The target is the bacterial ribosome-binding ATPase YchF: MFLDDLGLKESGLEKLIKASYRILGLQSFLTSGEDETRAWTIKIGTKAPQAAGKIHTDFERGFIKAEVVNYKDLLEQGSLAAAREKGLVGMEGKEYVVKDGDVILFRFNV

The starting antibody Fv, numbered sequentially along each chain, is: VH: QVQLVQSGAEVKKPGASVKVSCKASGYTSTLINIHWVRQAPGQGLEWMGYILLARGVPKYNEKFRGKATMTSDTSASTAYMELSSLRSDDTAVYYCARQLLIQSYIDYWGQGTTVTVSS VL: DIVMTQSPSTLSASVGDRVTITCKASQDIDDYLAWYQQKPGKAPKLLISDASILQSGVPSRFSGSGSGTEFTLTISSLQPDDFATYFCQQYLSSNRTFGQGTKLEIK

Modelled complex:
Amino acid sequence: MFLDDLGLKESGLEKLIKASYRILGLQSFLTSGEDETRAWTIKIGTKAPQAAGKIHTDFERGFIKAEVVNYKDLLEQGSLAAAREKGLVGMEGKEYVVKDGDVILFRFNV
Amino acid sequence: QVQLVQSGAEVKKPGASVKVSCKASGYTSTLINIHWVRQAPGQGLEWMGYILLARGVPKYNEKFRGKATMTSDTSASTAYMELSSLRSDDTAVYYCARQLLIQSYIDYWGQGTTVTVSS
Amino acid sequence: DIVMTQSPSTLSASVGDRVTITCKASQDIDDYLAWYQQKPGKAPKLLISDASILQSGVPSRFSGSGSGTEFTLTISSLQPDDFATYFCQQYLSSNRTFGQGTKLEIK
């Protein structure tokens, strides 16, 4: 579980993990699980449909759009609704390049 | 297993206050909003507000601002709601409910706490 | 506030019937709508999110549809366990609102 207590101070181990990801050209995005937040590792430059494909290959082909907010903005605003009211939530299409720490709710035709 | 466990029923006189607790267990994170919802006898559900456990930052339904005070104890994974200056029409079941920070809808509910205000 | 209006307020039906409950929003809420089931003396239970997404463990006879301002909850073949009150809730706004509820009585 990479995202437990992300609002807490970074540890030395967390900083080393981030540095390793940077050297390898990797980043993470976040989705909702049944009882937990799930983090997915992707290459820097991955677009939204390919990111959805990390969850399930059918999701890449069935991709319609994504609702996106960065986790720091979400944590500061306290909810998706509050972030949306501040214009911090984007409705993004196929060409969206996923950023590190994006919380993404994908919409599919499956 | 994921549970929200609320404090027990309360009987109060008008003018008193009451503090209801809601403990989240089975969770691995404090990145959740705890919502408070009241249900007066024979009535529907009325949203009162929420608090983000991790930061202790509440959002109130303006109808309940001044009546309800929402707080949290992040280390105990517990949210609290205090109702002040109780009146007989504050008699209701008060639910807490979980919303994961990274989704929009409420997915699990506590068992409810009955607050009865009678003279 | 976004007002959520349910119809009917009370519905009587027989086991095996197809039942439809309607929820109307006072403004466009896209698909930010959930349906809850509440049995007497119990907490509500989530059935459907995002207007149409059936939650894990909820029987497939339940379905939701709609977007914008009009939404429906359908039970395709009513079972005795479905006696309950049903609520819709919008979550487009930070200020959440519930419909007034629909009591489903089984005859």

All structures and outcomes here are computational predictions of the binding interface, not measurements.

Light Tyr32 hydrogen-bonds to target Glu67 and rests against Glu67 and Arg84. Does light Tyr32→His undermine the starting design, our first reference?

Yes, predicted binding weakens, and the complex cannot be modelled reliably. The smaller histidine may fall short of a glutamate that tyrosine's hydroxyl reaches.

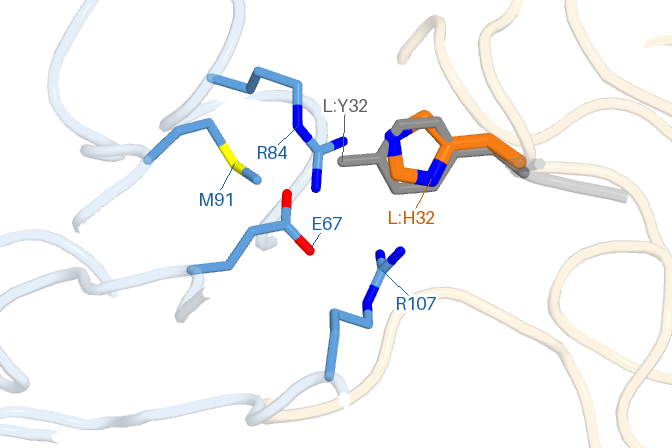
Light Tyr32→His, with the old side chain gray, the new one orange, and target Glu67, Arg84, Met91 and Arg107 blue. Throughout, dashed lines are the polar contacts of just the one model drawn; only those that persist from model to model count as bonds in the text.

Heavy Asn33 hydrogen-bonds to the backbone of target Gly78, while heavy Leu100 grazes the target around Ser32. Is the heavy Asn33→Ser/Leu100→His design worse at binding than the reference?

No, it is predicted to be about equivalent, and the reference stays. Heavy Ser33 keeps the backbone bond and heavy His100 bonds to target Ser32, but packing lost by heavy Leu101 and Ile102 may offset the gains.

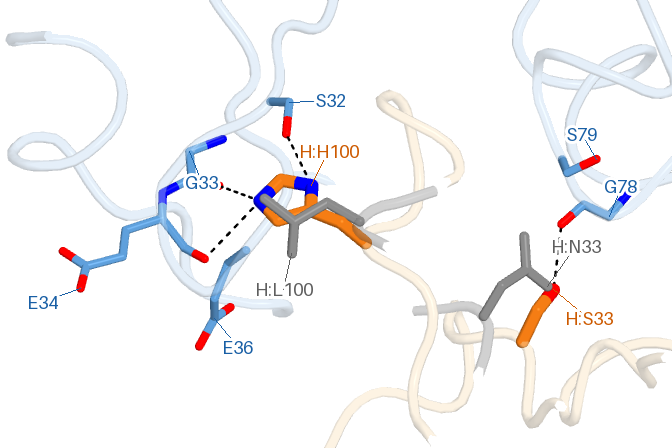
Heavy Asn33→Ser/Leu100→His with target Ser32, Glu34, Gly78 and Ser79.

Heavy Arg55 leans on target Leu75, heavy Leu52 skims Leu75 and Gly78, and light Asp50 brushes target Arg107. Should we expect improvement from heavy Leu52→Asp/heavy Arg55→Gly/light Asp50→Met?

No, expect a decline. The new arrangement is uncertain, but glycine and a charged aspartate probably make poor neighbours for the target's leucine.

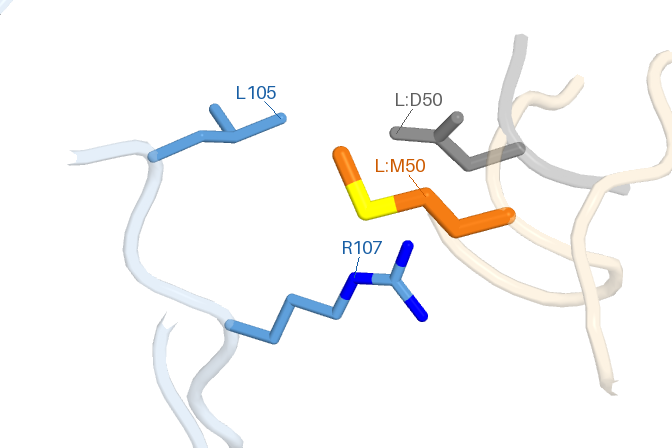
Light Asp50→Met with target Leu105 and Arg107.

Heavy Leu31 hardly reaches the target, whereas heavy Ile102 sits against target Thr31, Ser32, Thr37, Leu74 and Val103. Does heavy Leu31→Trp/Ile102→Thr undermine what the reference does well?

No, it is predicted to build on it, and becomes the reference. The tryptophan covers target Leu30, Tyr71 and Leu75, while the threonine hydrogen-bonds to target Ser32 and Thr37. Burying a hydrophobic patch and pairing polar groups could both help, though their shares cannot be separated.

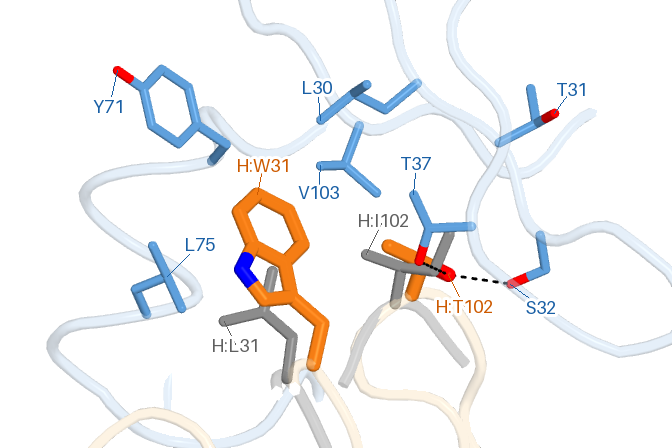
Heavy Leu31→Trp/Ile102→Thr with target Leu30, Ser32, Thr37, Tyr71 and Leu75.

Light Tyr32 now hydrogen-bonds to target Glu67 and Arg84, and light Ser94 to target Glu85, while light Ser93 makes little contact. Is the light Tyr32→Thr/Ser93→Thr/Ser94→Arg design a worse binder?

Yes, far worse in the prediction, with no dependable structure. Losing the tyrosine's reach is a plausible cause, as with histidine, but the other substitutions may contribute.

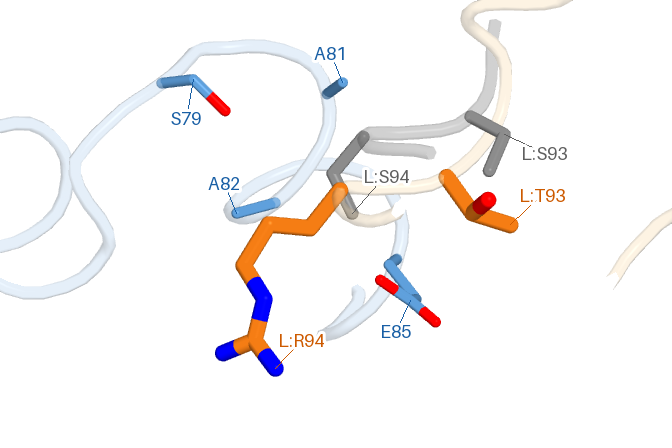
Light Ser93→Thr/Ser94→Arg with target Ala81, Ala82 and Glu85.

Heavy Arg98 bonds to the backbone of target Glu34 and Asp35, heavy Tyr27 grazes that loop, and heavy Leu101 lies against target Leu74 and Leu75. Should heavy Tyr27→Met/Arg98→Ser/Leu101→Tyr improve the binder?

No, expect a steep decline. No reliable placement emerges, but serine probably cannot replace a long, positive side chain beside an acidic loop, and tyrosine may crowd the target's leucines.

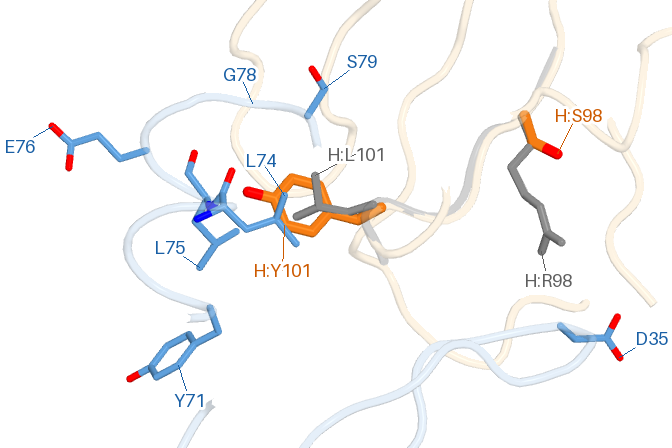
Heavy Arg98→Ser/Leu101→Tyr, laid onto the earlier design's pose, with target Asp35, Leu74 and Leu75.

In the current reference, heavy Arg55 only brushes target Leu75. Does heavy Arg55→Asn undermine binding?

No, it is predicted to keep pace, and the reference is unchanged. Asparagine makes equally faint contact, suggesting that this position now contributes little.

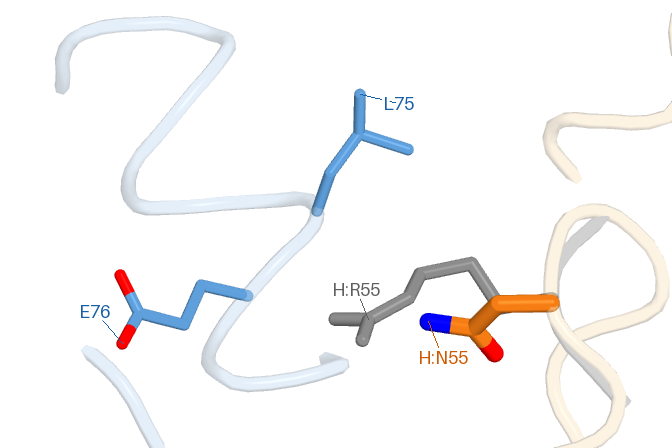
Heavy Arg55→Asn with target Leu75 and Glu76.

Heavy Leu100 now rests on target Asp35 and Glu36. Is the heavy Leu100→Gln design worse at binding?

No, it is predicted to be better and becomes the reference. Glutamine hydrogen-bonds to the backbone of target Gly33 and Thr37, although heavy Thr102 gives up its bonds to target Ser32. An amide, able to donate and accept hydrogen bonds, likely suits this polar loop better than leucine does.

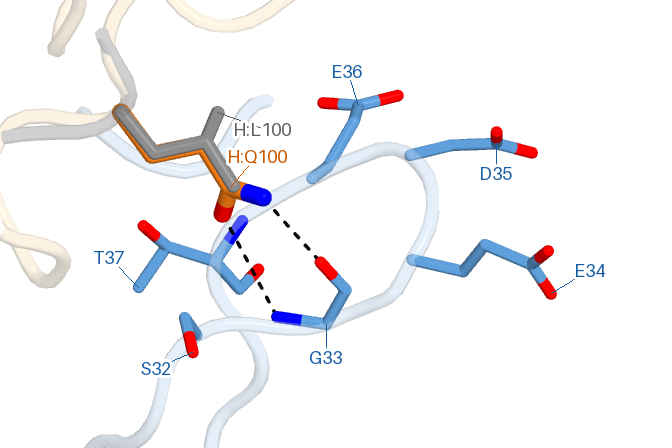
Heavy Leu100→Gln with target Ser32 through Thr37.

Heavy Thr102 still hydrogen-bonds to target Thr37, and light Ser93 skims target Ala81 and Glu85. If we introduce heavy Thr102→Ile/light Ser93→Lys, should we expect improvement?

No, expect a large decline. Isoleucine keeps the packing but loses the bond, heavy Arg98 and Gln100 lose contacts, and lysine stays peripheral. The missing hydroxyl is a likely cause, though the added charge may also matter.

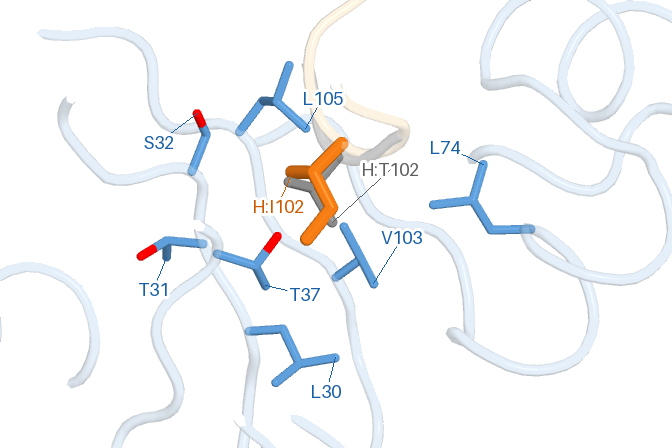
Heavy Thr102→Ile with target Thr31, Ser32, Thr37 and Val103.

Heavy Trp31 covers a patch including target Leu6, Leu30, Tyr71 and Leu75, heavy Gln100 bonds to target backbone, and light Ser93 scarcely engages. Does heavy Trp31→Phe/heavy Gln100→Thr/light Ser93→Lys undermine the reference?

Yes, predicted binding falls sharply. Without a trustworthy structure the cause is uncertain, but a smaller ring may cover less of the patch, and threonine may not reach the backbone.

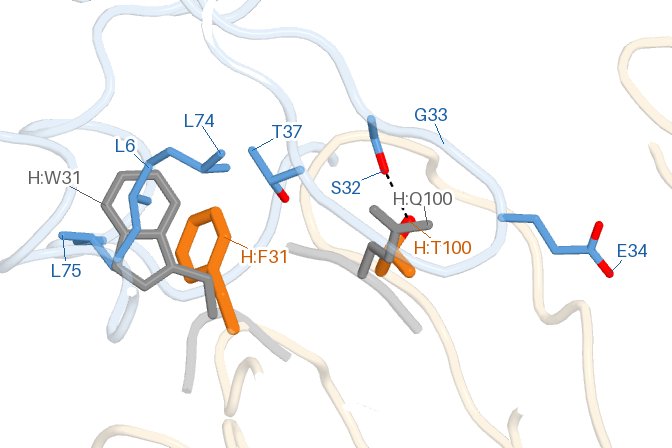
Heavy Trp31→Phe/Gln100→Thr with target Leu6, Gly33, Thr37 and Leu75.

Heavy Thr28 bonds through its backbone to target Glu36, and heavy Leu101 meets target Leu74 and Leu75. Is the heavy Thr28→Asn/Leu101→Phe design a worse binder?

Yes, it is predicted to be much worse, and its contacts are unresolved. A backbone bond need not depend on the side chain, so suspicion falls, without proof, on the rigid phenylalanine ring.

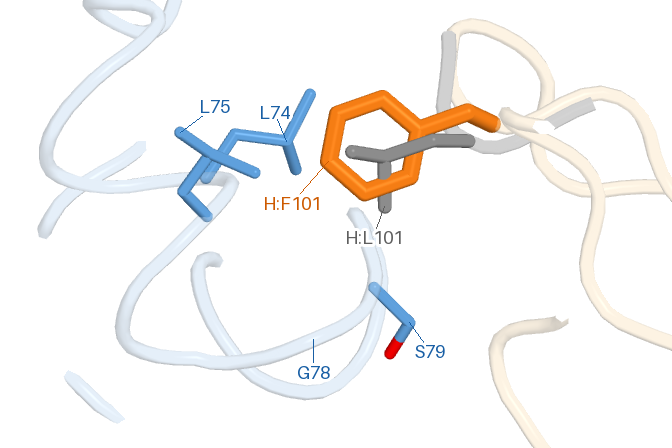
Heavy Leu101→Phe with target Leu74, Leu75 and Gly78.

Heavy Gln100 bonds to target Gly33 and Thr37, while light Ser56 grazes target Glu34 and light Leu92 the target helix around Arg84. Should heavy Gln100→Asn/light Ser56→His/light Leu92→Asp improve the binder?

No, expect a large drop. No convincing complex emerges; asparagine may be one carbon too short, and aspartate may be repelled by target Glu85.

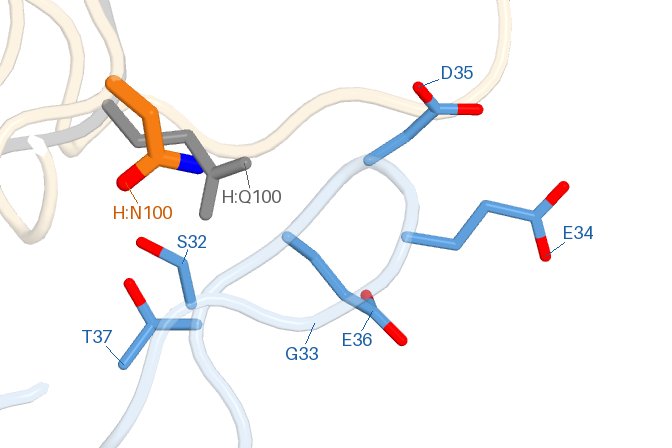
Heavy Gln100→Asn with target Ser32 through Thr37.

Heavy Leu101 presses on target Leu74 and Leu75, heavy Leu52 sits loosely nearby, and light Ser94 hydrogen-bonds to target Glu85. Does heavy Leu52→Ser/heavy Leu101→Trp/light Ser94→His undermine the reference?

Yes, severely in the prediction, with no reliable binding geometry. Every aromatic tried at heavy 101 accompanies a large decline, suggesting limited room, although none is tested alone.

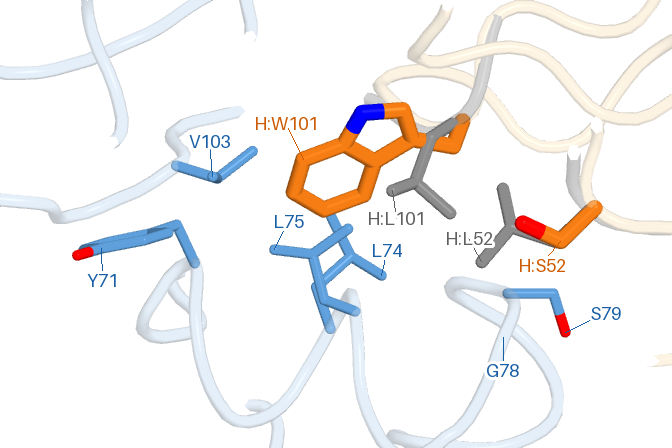
Heavy Leu52→Ser/Leu101→Trp, laid onto the earlier design's pose, with target Leu74, Leu75 and Gly78.

Light Asp31 forms a salt bridge with target Arg107, light Gln55 has no steady contact, and light Ser94 bonds to target Glu85. Is the light Asp31→Trp/Gln55→Arg/Ser94→Ile design worse at binding?

No, it is predicted to be better and becomes the reference. Tryptophan lies against target Lys65, Met91 and Arg107, arginine forms salt bridges with target Glu34 and Asp35, and isoleucine covers target Ala81, Ala82 and Glu85. Together, the new packing and charge pairing apparently outweigh the lost polar contacts.

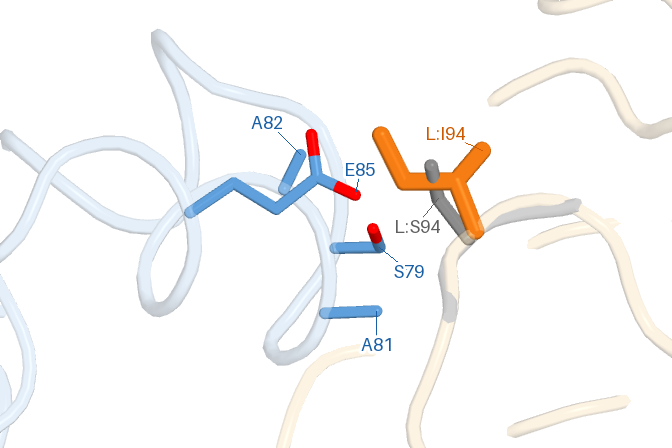
Light Ser94→Ile with target Ala81, Ala82 and Glu85.

Heavy Ser29 just reaches target Leu6, while heavy Thr102 nestles against target Ser32, Thr37 and Val103, bonding to Thr37. Should we expect improvement from heavy Ser29→Phe/Thr102→Val?

No, expect a decline. Phenylalanine adds packing against target Leu6 and Thr37, but heavy Tyr27 loses its contact with target Glu36. Valine keeps threonine's shape and packing without its hydrogen bond, again suggesting, without isolating, a role for the hydroxyl.

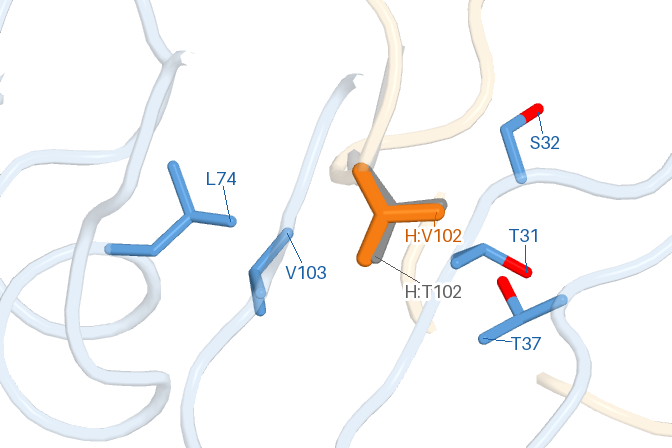
Heavy Thr102→Val with target Ser32, Thr37 and Val103.

The best design, predicted to bind far better than the start, carries heavy Leu31→Trp/Leu100→Gln/Ile102→Thr and light Asp31→Trp/Gln55→Arg/Ser94→Ile: VH: QVQLVQSGAEVKKPGASVKVSCKASGYTSTWINIHWVRQAPGQGLEWMGYILLARGVPKYNEKFRGKATMTSDTSASTAYMELSSLRSDDTAVYYCARQQLTQSYIDYWGQGTTVTVSS VL: DIVMTQSPSTLSASVGDRVTITCKASQDIDWYLAWYQQKPGKAPKLLISDASILRSGVPSRFSGSGSGTEFTLTISSLQPDDFATYFCQQYLSINRTFGQGTKLEIK

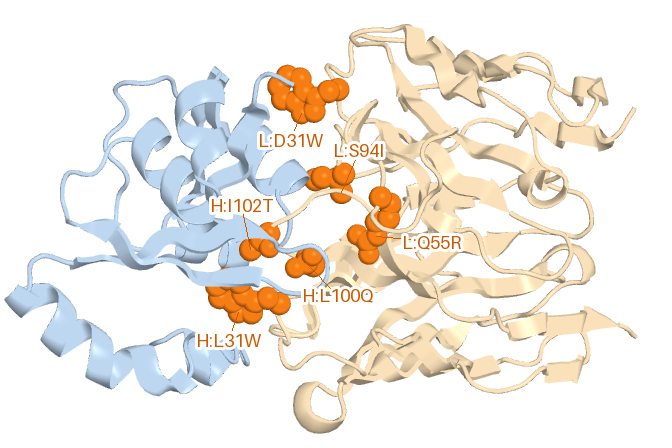
The final complex, with the target pale blue, the binder pale orange and the substituted side chains as orange spheres.

The predictions favor polar partners for the target stretch from Ser32 to Thr37: a long amide at heavy 100, a small hydroxyl-bearing residue at heavy 102, and arginines at heavy 98 and light 55 beside the acidic residues. Elsewhere they favor hydrophobic cover of a fitting size: tryptophan at heavy 31 over target Tyr71 and Leu75, tryptophan at light 31 over target Met91, leucine at heavy 101 against target Leu74, and isoleucine at light 94 against target Ala81 and Ala82. Light Tyr32 is best kept for its ring and its bond to target Glu67.

They argue against aromatics at heavy 101, shorter side chains at light 32 or heavy 100, and removing the hydroxyl at heavy 102. Of these preferences, only heavy Gln100 and light Tyr32 rest on single substitutions; the others are inferred from combined changes and modelled contacts.